# Exploring an antibody interface with a prophage regulatory protein

The surface covered by this binder consists mostly of a long loop near the target's N-terminus, together with a short strand and the edge of a helix. The target is the prophage CP4-57 regulatory protein from Pasteurellaceae, or possibly one domain of it, and the binder is an antibody Fv. All structures and outcomes here are computed predictions about the interface, not measurements.

Target sequence: MTTSEINQSPKVLRRLDTISRLGVSKSTFQDWQNPKSKRYRPEFPKKIHLGANSVGYLESEINAFIQSLADSRV

Starting design: VH: QVQLVESGGGVVRPGRSLRLSCAASGFDFDVYAMNWVRQAPGKGLEWVAYIQNIENRIYYRDSVKGRFTISRDDSKNTLYLQMNSLRTEDTAVYYCARNSNRYEGEYLIFHGMDVWGLGTTVTVSS VL: DIVMTQSPLSLSVTPGEPASISCRSSQSLLHSNGNTYLDWYLQKPGHSPQLLIYLASNRASGVPDRFSGSGSGTEYTLKISRVEAEDVGVYYCMQNLYVPFTFGQGTKLEIK

Predicted starting complex, target first:
């Protein structure tokens, strides 16, 4: 009998690990998510609420966002 | 209150199509994995399909691959099952069910199906 | 496909007495994340299934503590310490580690 796929769990990055992976300042990271900022990026991945005072980001979405920045290089 | 409500069941001849819907309310639909599970009359439970948008994972049992398509519209909080080329062995009550989740060790773990709908009945007969 | 085998397939219990249902998987349900992906469900007559136990031993919200799950590897047990009339129905174990996800055949619990 062939079992084909294992049920997988998405990896979640905490705020500081996310900022580190993106390689930007904390202020840039916040501005990308702030609709009132001139630097706002509506395509930036949404937060996931992990518990009462805890948030994170899906690693797959952060990696896809990084790829979208790489694809737009001039 | 957390709720799932299925619709779209009916009586059809073999070879025809039906589309099932499952309306979700009372929770943040887009962060949950969702399932269709069916139960033929007098029989046990049978998993049909799974969808998780977070990493775009979709799975089917082999007997429905190529005939059934699971999808979701997170803006409408609705899960779908498009059922084409229906067969008599597809006759069942179809439930939608939500996997619970928790954060553990840097992972979002999807586990038991903690919320189920009431089911919608599909009968395929000539 | 992972075969899930339940024993017994039916069970008749006097109220107040314990009950035990076994489930065997054709291979280990232990994930590399340390969790064992085995659930127990109860389907009361005329109702949708309801989750009792997830990840082998965790009680779902609202499930009385007379229900407990145990086991590891390929062998799992659901215990009811004192059966009540409301516990009547069909009990299913399920694995959701490997695709396709699979249920056991069910165990019908009746009151004597």
């Amino acid at each position: 009998m062939t079992t084909s796929e294992i049920n997988q769990s998405p990896k979640v990055l905490r705020r500081l690990d996310t900022i580190s992976r993106l390689g930007v300042s904390k202020s840039t990271f916040q501005d990308w998510q702030n609709p009132k900022s001139k630097r706002y990026r509506p395509e930036f991945p949404k937060k996931i609420h992990l518990g009462a005072n805890s948030v994170g980001y899906l690693e797959s979405e952060i990696n896809a966002f990084i790829q979208s920045l790489a694809d737009s290089r001039v | 209150q957390v709720q799932l409500v299925e619709s779209g069941g009916g009586v059809v001849r073999p070879g025809r199509s039906l589309r099932l819907s499952c309306a979700a309310s009372g929770f943040d639909f887009d962060v949950y994995a969702m399932n269709w599970v069916r139960q033929a009359p007098g029989k046990g439970l049978e998993w049909v399909a799974y969808i998780q948008n977070i990493e775009n994972r979709i799975y089917y049992r082999d007997s429905v691959k190529g005939r059934f398509t699971i999808s979701r519209d997170d803006s409408k909080n609705t899960l779908y099952l498009q059922m084409n080329s229906l067969r008599t062995e597809d006759t069942a009550v179809y439930y939608c069910a939500r996997n619970s989740n928790r954060y553990e060790g840097e992972y979002l773990i999807f586990h038991g199906m903690d919320v189920w709908g009431l089911g919608t009945t599909v009968t395929v007969s000539s | 496909d992972i075969v899930m085998t339940q024993s017994p397939l039916s069970l008749s219990v006097t109220p107040g007495e314990p009950a035990s249902i076994s489930c065997r998987s054709s291979q280990s349900l232990l994930h590399s994340n340390g969790n064992t992906y085995l659930d127990w469900y109860l389907q009361k007559p005329g109702h949708s299934p309801q989750l009792l136990i997830y990840l082998a031993s965790n009680r779902a919200s609202g499930v009385p503590d007379r229900f407990s799950g145990s086991g590891s590897g390929t062998e799992y047990t659901l215990k009811i310490s004192r059966v009540e009339a409301e516990d009547v129905g069909v009990y299913y174990c399920m694995q959701n580690l490997y695709v396709p996800f699979t249920f056991g055949q069910g165990t019908k619990l009746e009151i004597k």

Numbering runs sequentially along each chain, without an antibody numbering scheme. Each round mutates the best design so far, and only improvements are carried forward.

## Round 1: VL Y37A

VL Tyr37, in CDR-L1, loses its ring to become alanine. The starting design cannot be placed reliably on the target, so its contacts are unknown. Judge this variant: does predicted binding drop?

Result: Yes, it drops. The variant's placement is also uncertain, so contacts offer no explanation.

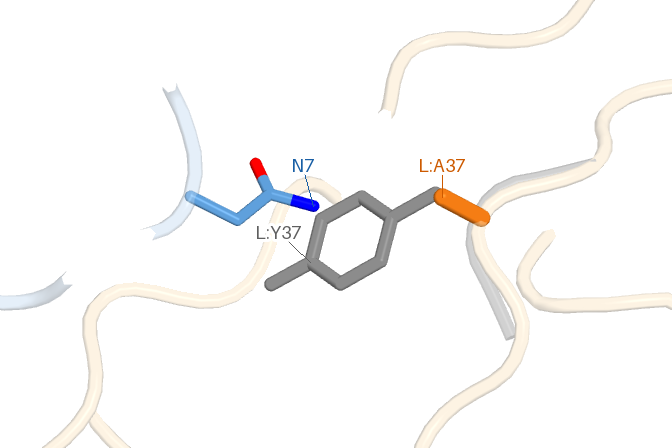
VL Y37A near target Asn7, with the old binder laid onto the new pose, the old side chain in gray, the new in orange and the target in blue. Only one of the repeated predictions is pictured each time, with dashes for its possible hydrogen bonds; the description keeps to bonds found in a majority of the models.

## Round 2: VH Y59V + Y107L

VH Tyr59 in CDR-H2 becomes valine and VH Tyr107 in CDR-H3 becomes leucine. Neither has known contacts. With only these differences, would predicted binding remain the same?

Result: No, it would decrease. There is still no dependable pose, and the two effects cannot be separated.

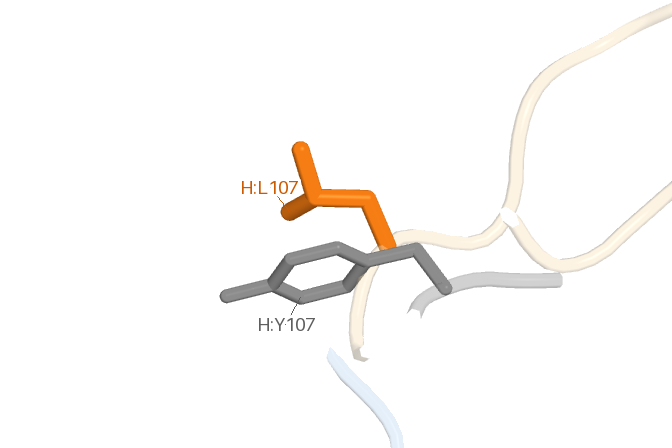
VH Y107L, with the old binder laid onto the new pose and no target residue near enough to draw.

## Round 3: VL H31V

VL His31 in CDR-L1, its partners likewise unknown, becomes a nonpolar valine. Might this variant be expected to bind more poorly?

Result: Yes, poorer binding is expected. The pose remains too uncertain to say why, and the starting design stays.

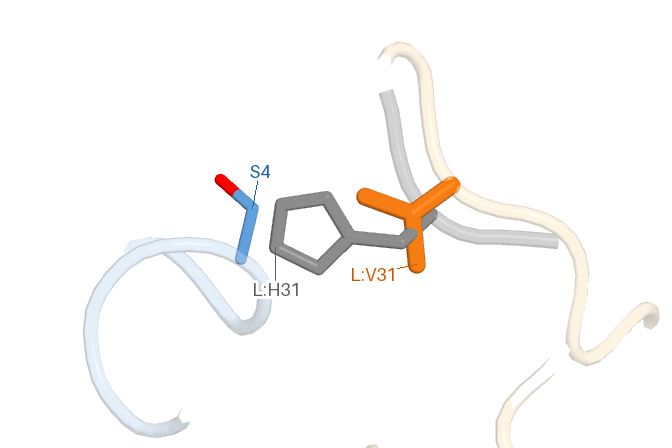
VL H31V near target Ser4, with the old binder laid onto the new pose.

## Round 4: VH E55G + N99T

VH Glu55 in CDR-H2 becomes glycine and VH Asn99 in CDR-H3 becomes threonine, again with no contacts to go on. What's the likely effect?

Result: Likely a gain in binding, and both mutations are kept. The predicted complex now has a well-defined pose, in which VH Gly55 grazes target Glu61 and VH Thr99 makes no consistent contact. Removing a negative charge near that glutamate may relieve repulsion, although neither mutation is tested alone.

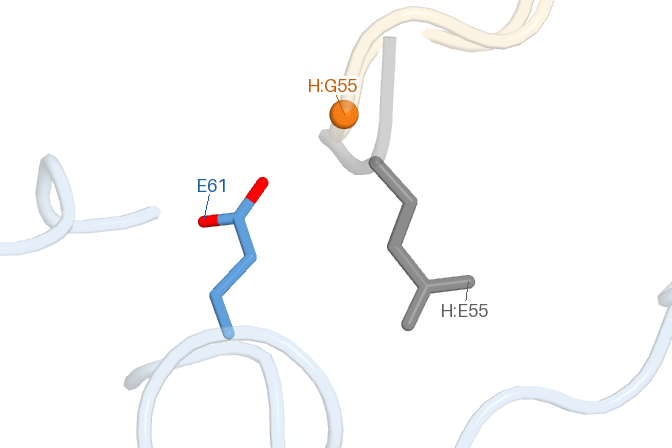
VH E55G near target Glu61, with the old binder laid onto the new pose.

## Round 5: VH Q52E + VL F101I

VH Gln52 in CDR-H2, which hydrogen-bonds to target Gln8 and the backbone of target Asn7, becomes glutamate. VL Phe101 in CDR-L3, which rests against target Ile6, becomes isoleucine. Is this variant worth pursuing for binding?

Result: No, it is predicted to bind far worse, and the pose becomes unreliable. Glutamate lacks glutamine's hydrogen-bond-donating amide, and isoleucine offers less surface than phenylalanine. Either could be responsible.

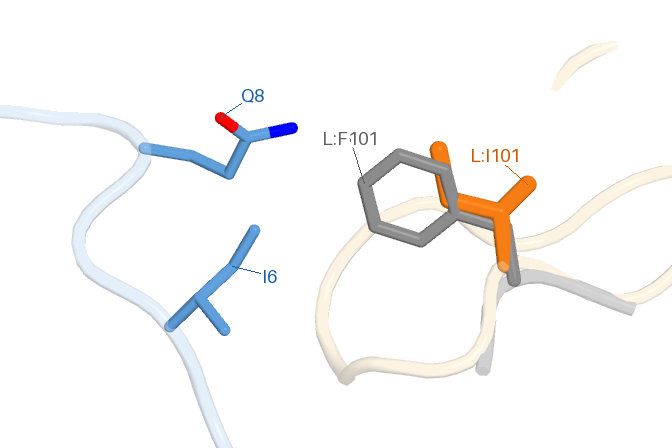
VL F101I with target Ile6 and Gln8, the variant laid onto the earlier pose.

## Round 6: VH E106G

VH Glu106 in CDR-H3 becomes glycine. The glutamate lies against target Lys11 and forms a salt bridge with it, shares a backbone hydrogen bond with target Val12, and sits near target Asp17. Does the modelled antibody now bind more or less avidly?

Result: Far more avidly, the prediction suggests, and the mutation is kept. Glycine preserves the backbone bond. VH Tyr103 gains a hydrogen bond to the target's Val12 backbone and packing against target Arg14, while VH Ile109 loses its packing against target Ser9. Relief of repulsion from target Asp17, or a more pliable loop, may outweigh the lost salt bridge.

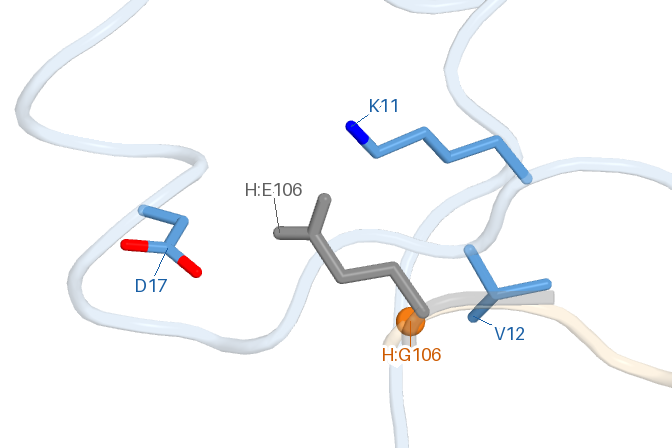
VH E106G with target Lys11, Val12 and Asp17.

## Round 7: VH Y103W

VH Tyr103 in CDR-H3 becomes tryptophan. The tyrosine nestles against target Val12, Arg14 and Leu50 and hydrogen-bonds to that valine's backbone. Judge this variant: does predicted binding drop?

Result: Yes, it drops sharply. Tryptophan touches the same residues, but the hydrogen bond disappears and the pose shifts. VL Asn96 gains a bond to target Asn7, while VH Tyr50 loses packing against target Ile6, and VH Phe110 and VL Tyr37 lose interactions with target Gln8. The larger ring probably cannot reproduce tyrosine's fit and hydroxyl bond.

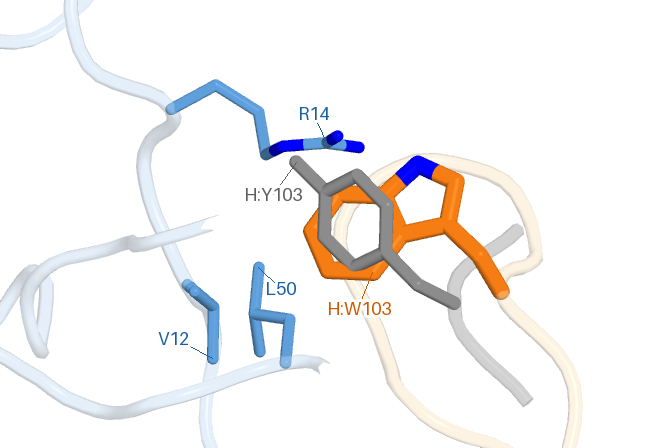
VH Y103W with target Val12, Arg14 and Leu50.

## Round 8: VH Y103L + L108Y

The same VH Tyr103 becomes leucine, while VH Leu108 in CDR-H3 becomes tyrosine. VH Leu108 touches target Leu50 and pairs its backbone with that of target Pro10. If this swap were the only difference, would predicted binding remain the same?

Result: No, it would decrease greatly, leaving no trustworthy pose. Losing the hydroxyl at VH 103 or crowding VH 108 could each contribute.

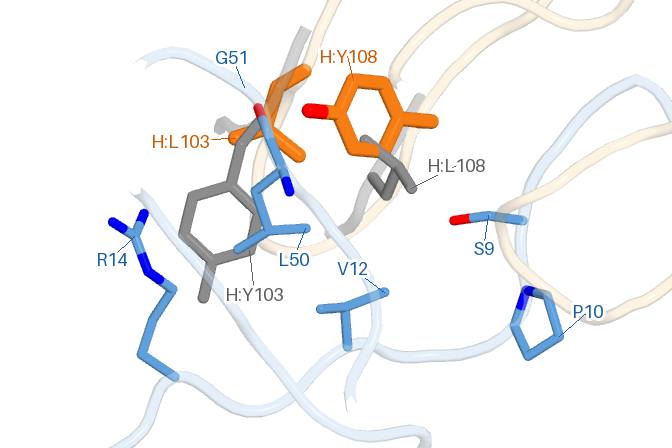
VH Y103L + L108Y with target Ser9, Pro10, Val12, Arg14, Leu50 and Gly51.

## Round 9: VH S100T + Y107W

In CDR-H3, VH Ser100, which has no lasting target contact, becomes threonine. VH Tyr107, which leans on target Lys11, becomes tryptophan. Might this variant be expected to bind more poorly?

Result: Yes, much poorer binding is expected. The threonine makes no consistent contact either. Tryptophan adds packing against target Pro10, and new hydrogen bonds reach target Gln8 and Ser9. However, VH Asp30, Val31 and Tyr50 lose packing against target His49, Leu50 and Ile6, respectively. These losses may outweigh the gains, but neither mutation can be singled out.

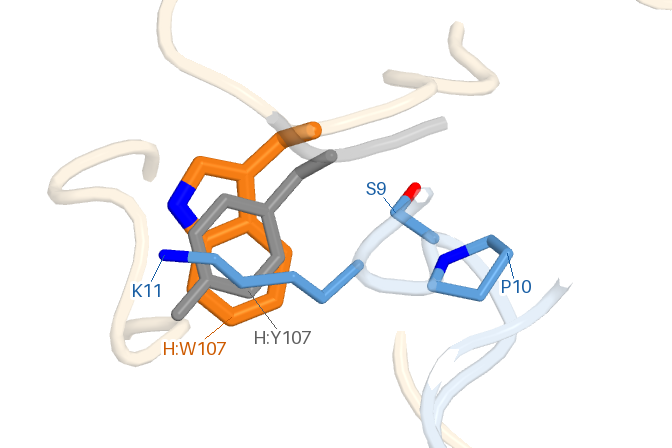
VH Y107W with target Ser9, Pro10 and Lys11.

## Round 10: VH V31N

VH Val31 in CDR-H1, which lies on the target strand at His49, Leu50 and Gly51, becomes asparagine. What's the likely effect?

Result: Likely a large loss in predicted binding. Asparagine trades that packing for a hydrogen bond to the target's His49 backbone. VH Ile54 and Tyr107 gain contacts, but VH Asp30 loses its packing against target His49, and VH Tyr103 loses its hydrogen bond and its packing against target Arg14. The strand seems to prefer a nonpolar partner here.

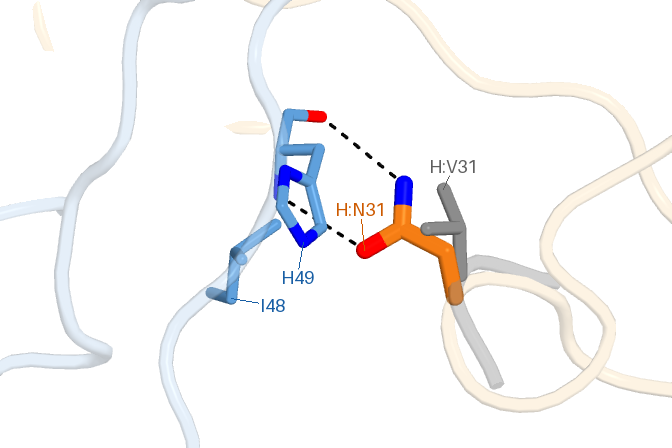
VH V31N with target Ile48 and His49, the old binder laid onto the new pose.

## Round 11: VH L108S

VH Leu108, with its side chain on target Leu50 and its backbone bonded to target Pro10, becomes serine. Is this variant worth pursuing for binding?

Result: No, it is predicted to bind far worse and can no longer be placed reliably. Serine could make the same backbone bond, so the loss probably reflects leucine's hydrophobic packing.

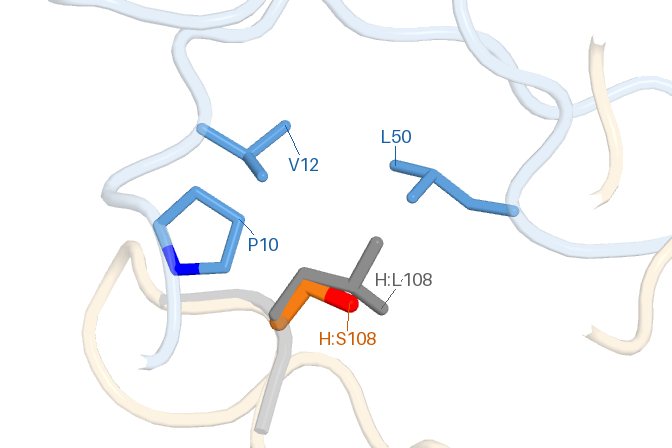
VH L108S with target Pro10, Val12 and Leu50.

## Round 12: VH Y107W + L108N

VH Tyr107, against target Lys11, becomes tryptophan, and VH Leu108, against target Leu50, becomes asparagine. Does the modelled antibody bind more or less avidly?

Result: Far less avidly, by prediction, with no settled pose. Asparagine is close to leucine in size but polar, which fits a need for aliphatic packing at VH 108. The tryptophan may also contribute.

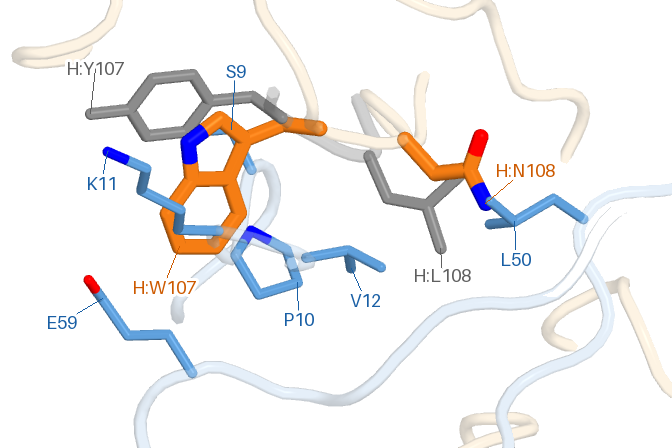
VH Y107W + L108N with target Ser9 through Val12, Leu50 and Glu59, the variant laid onto the earlier pose.

## Round 13: VL H31D

VL His31, which in the best design so far hydrogen-bonds to target Glu5, becomes aspartate. Judge this variant: does predicted binding drop?

Result: No, it climbs, and the mutation is kept. Aspartate bonds to target Ser9 instead. VL Tyr37 also gains a hydrogen bond to that serine, VL Asn33 gains one to its backbone, and VH Leu108 adds packing against target Val12. A short hydrogen-bond acceptor appears to help organize CDR-L1 around the serine.

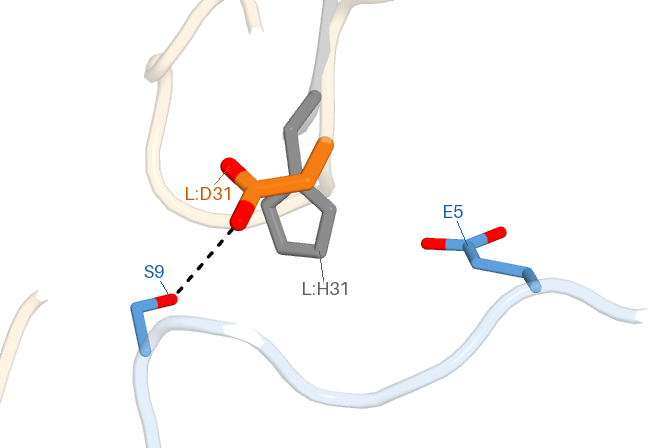
VL H31D with target Glu5 and Ser9.

## Round 14: VL D31K

VL Asp31, hydrogen-bonded to target Ser9, becomes lysine, reversing its charge. If this were the only difference, would predicted binding remain the same?

Result: No, it would decrease steeply. Lysine forms a salt bridge with target Glu5 but gives up the serine bond, and VH Asp30 and Val31 lose contacts along the target strand. As with histidine, engaging target Glu5 from here seems less useful than engaging target Ser9.

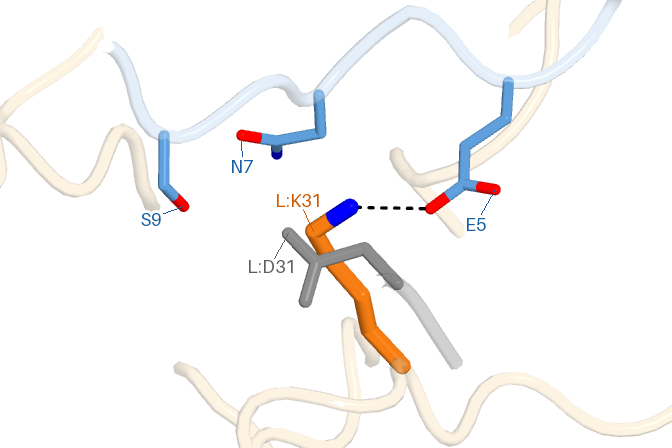
VL D31K with target Glu5, Asn7 and Ser9.

## Round 15: VH I109N

VH Ile109 in CDR-H3, which only brushes target Gln8 and Ser9, becomes asparagine. Might this variant be expected to bind more poorly?

Result: Yes, poorer binding is expected. Asparagine just reaches target Ser9, and neighbouring CDR-H3 residues gain contacts with target Gln8 and Pro10. Yet VH Tyr50 loses its hold on target Gln8, and VH Val31 loses packing against target Gly51. Isoleucine may act indirectly by supporting the loop's shape.

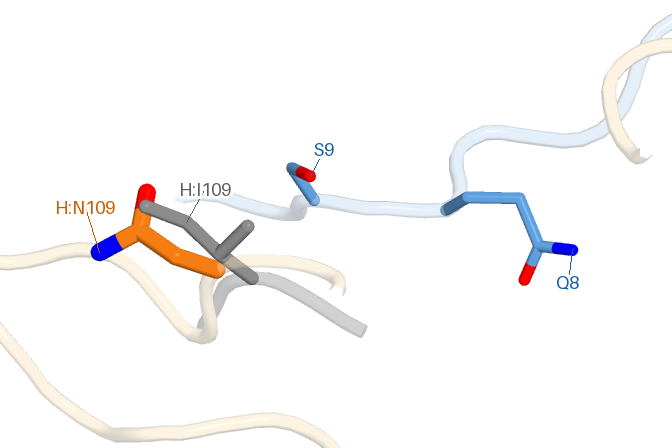
VH I109N with target Gln8 and Ser9.

## Round 16: VH Y103T

VH Tyr103, still spanning target Val12, Arg14 and Leu50, becomes threonine, a smaller hydroxyl-bearing residue. What's the likely effect?

Result: Likely a loss in predicted binding. Threonine merely grazes target Leu50, the bond to target Val12 is gone, and VH Val31 loses packing against target Gly51. The hydroxyl apparently needs tyrosine's ring to carry it within reach.

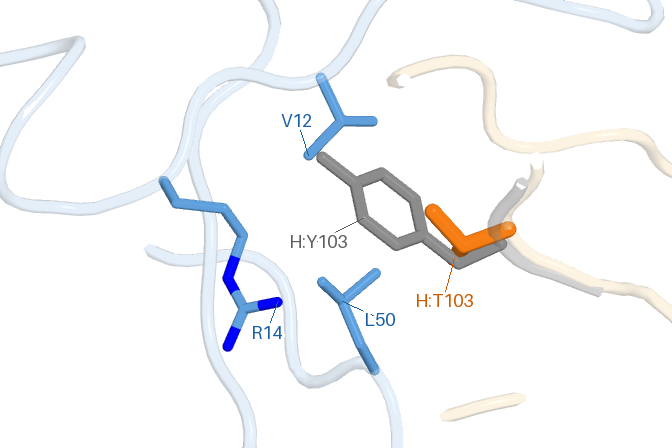
VH Y103T with target Val12, Arg14 and Leu50.

## Round 17: VL V99Q

VL Val99 in CDR-L3, which touches target Ile6 and shares a backbone hydrogen bond with target Ser4, becomes glutamine. Is this variant worth pursuing for binding?

Result: Not for binding, which is predicted to be about the same, so valine stays. Glutamine preserves both interactions and adds packing and a hydrogen bond with target Ser4, while VH Asp62 reaches target Met1. Extra contacts near a possibly mobile chain end may be worth little.

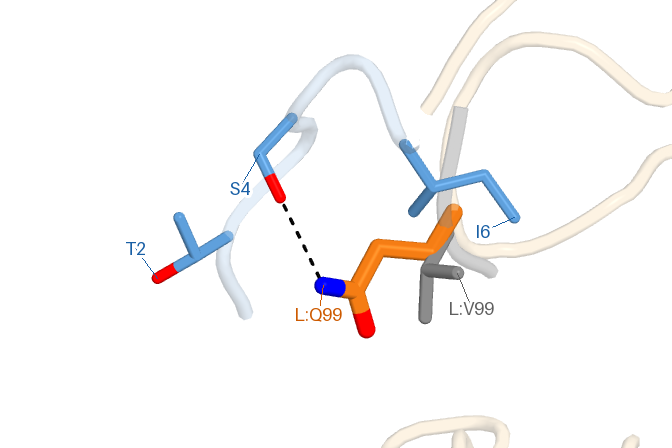
VL V99Q with target Thr2, Ser4 and Ile6.

## The resulting design

The best design overall carries VH E55G + N99T + E106G and VL H31D. It is predicted to bind far better than the start and has a confidently modelled interface.

Final design: VH: QVQLVESGGGVVRPGRSLRLSCAASGFDFDVYAMNWVRQAPGKGLEWVAYIQNIGNRIYYRDSVKGRFTISRDDSKNTLYLQMNSLRTEDTAVYYCARTSNRYEGGYLIFHGMDVWGLGTTVTVSS VL: DIVMTQSPLSLSVTPGEPASISCRSSQSLLDSNGNTYLDWYLQKPGHSPQLLIYLASNRASGVPDRFSGSGSGTEYTLKISRVEAEDVGVYYCMQNLYVPFTFGQGTKLEIK

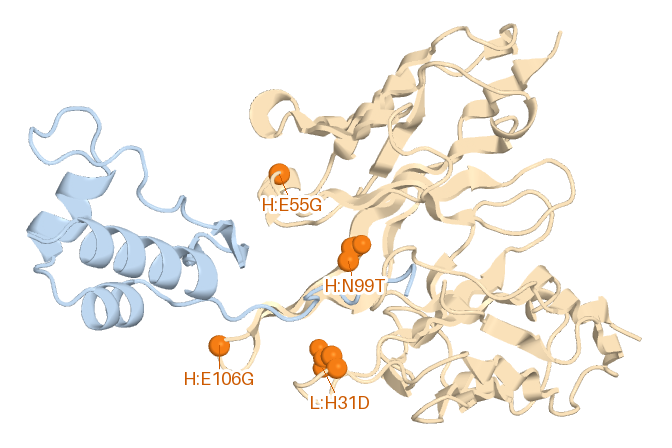
The whole final complex, with the target in pale blue, the binder in pale orange and side chains that differ from the start as orange spheres.

## What this target wants from a binder

The predictions favor a binder that follows the target's N-terminal loop backbone to backbone: VL Val99 and Leu97 pair with target Ser4 and Ile6, and VH Phe110, Leu108 and Gly106 with target Gln8, Pro10 and Val12. The aromatic rings of VH Tyr50, VH Tyr59 and VL Phe101 gather at target Ile6, while VH Tyr50 and Gln52 hydrogen-bond to target Gln8, although none of these four is tested alone.

Around target Leu50, the favored side chains are a compact nonpolar valine at VH 31, an aliphatic leucine at VH 108, and tyrosine, with both ring and hydroxyl, at VH 103. The predictions also favor glycine at VH 106, isoleucine at VH 109, and aspartate at VL 31 facing target Ser9. VL 99 accepts valine or glutamine.

They disfavor polar replacements over the target strand, a larger or smaller residue at VH 103, lysine at VL 31, and glutamate near target Asp17 and possibly Glu61. An added salt bridge or hydrogen bond does not pay off in these models when packing against the strand is lost with it.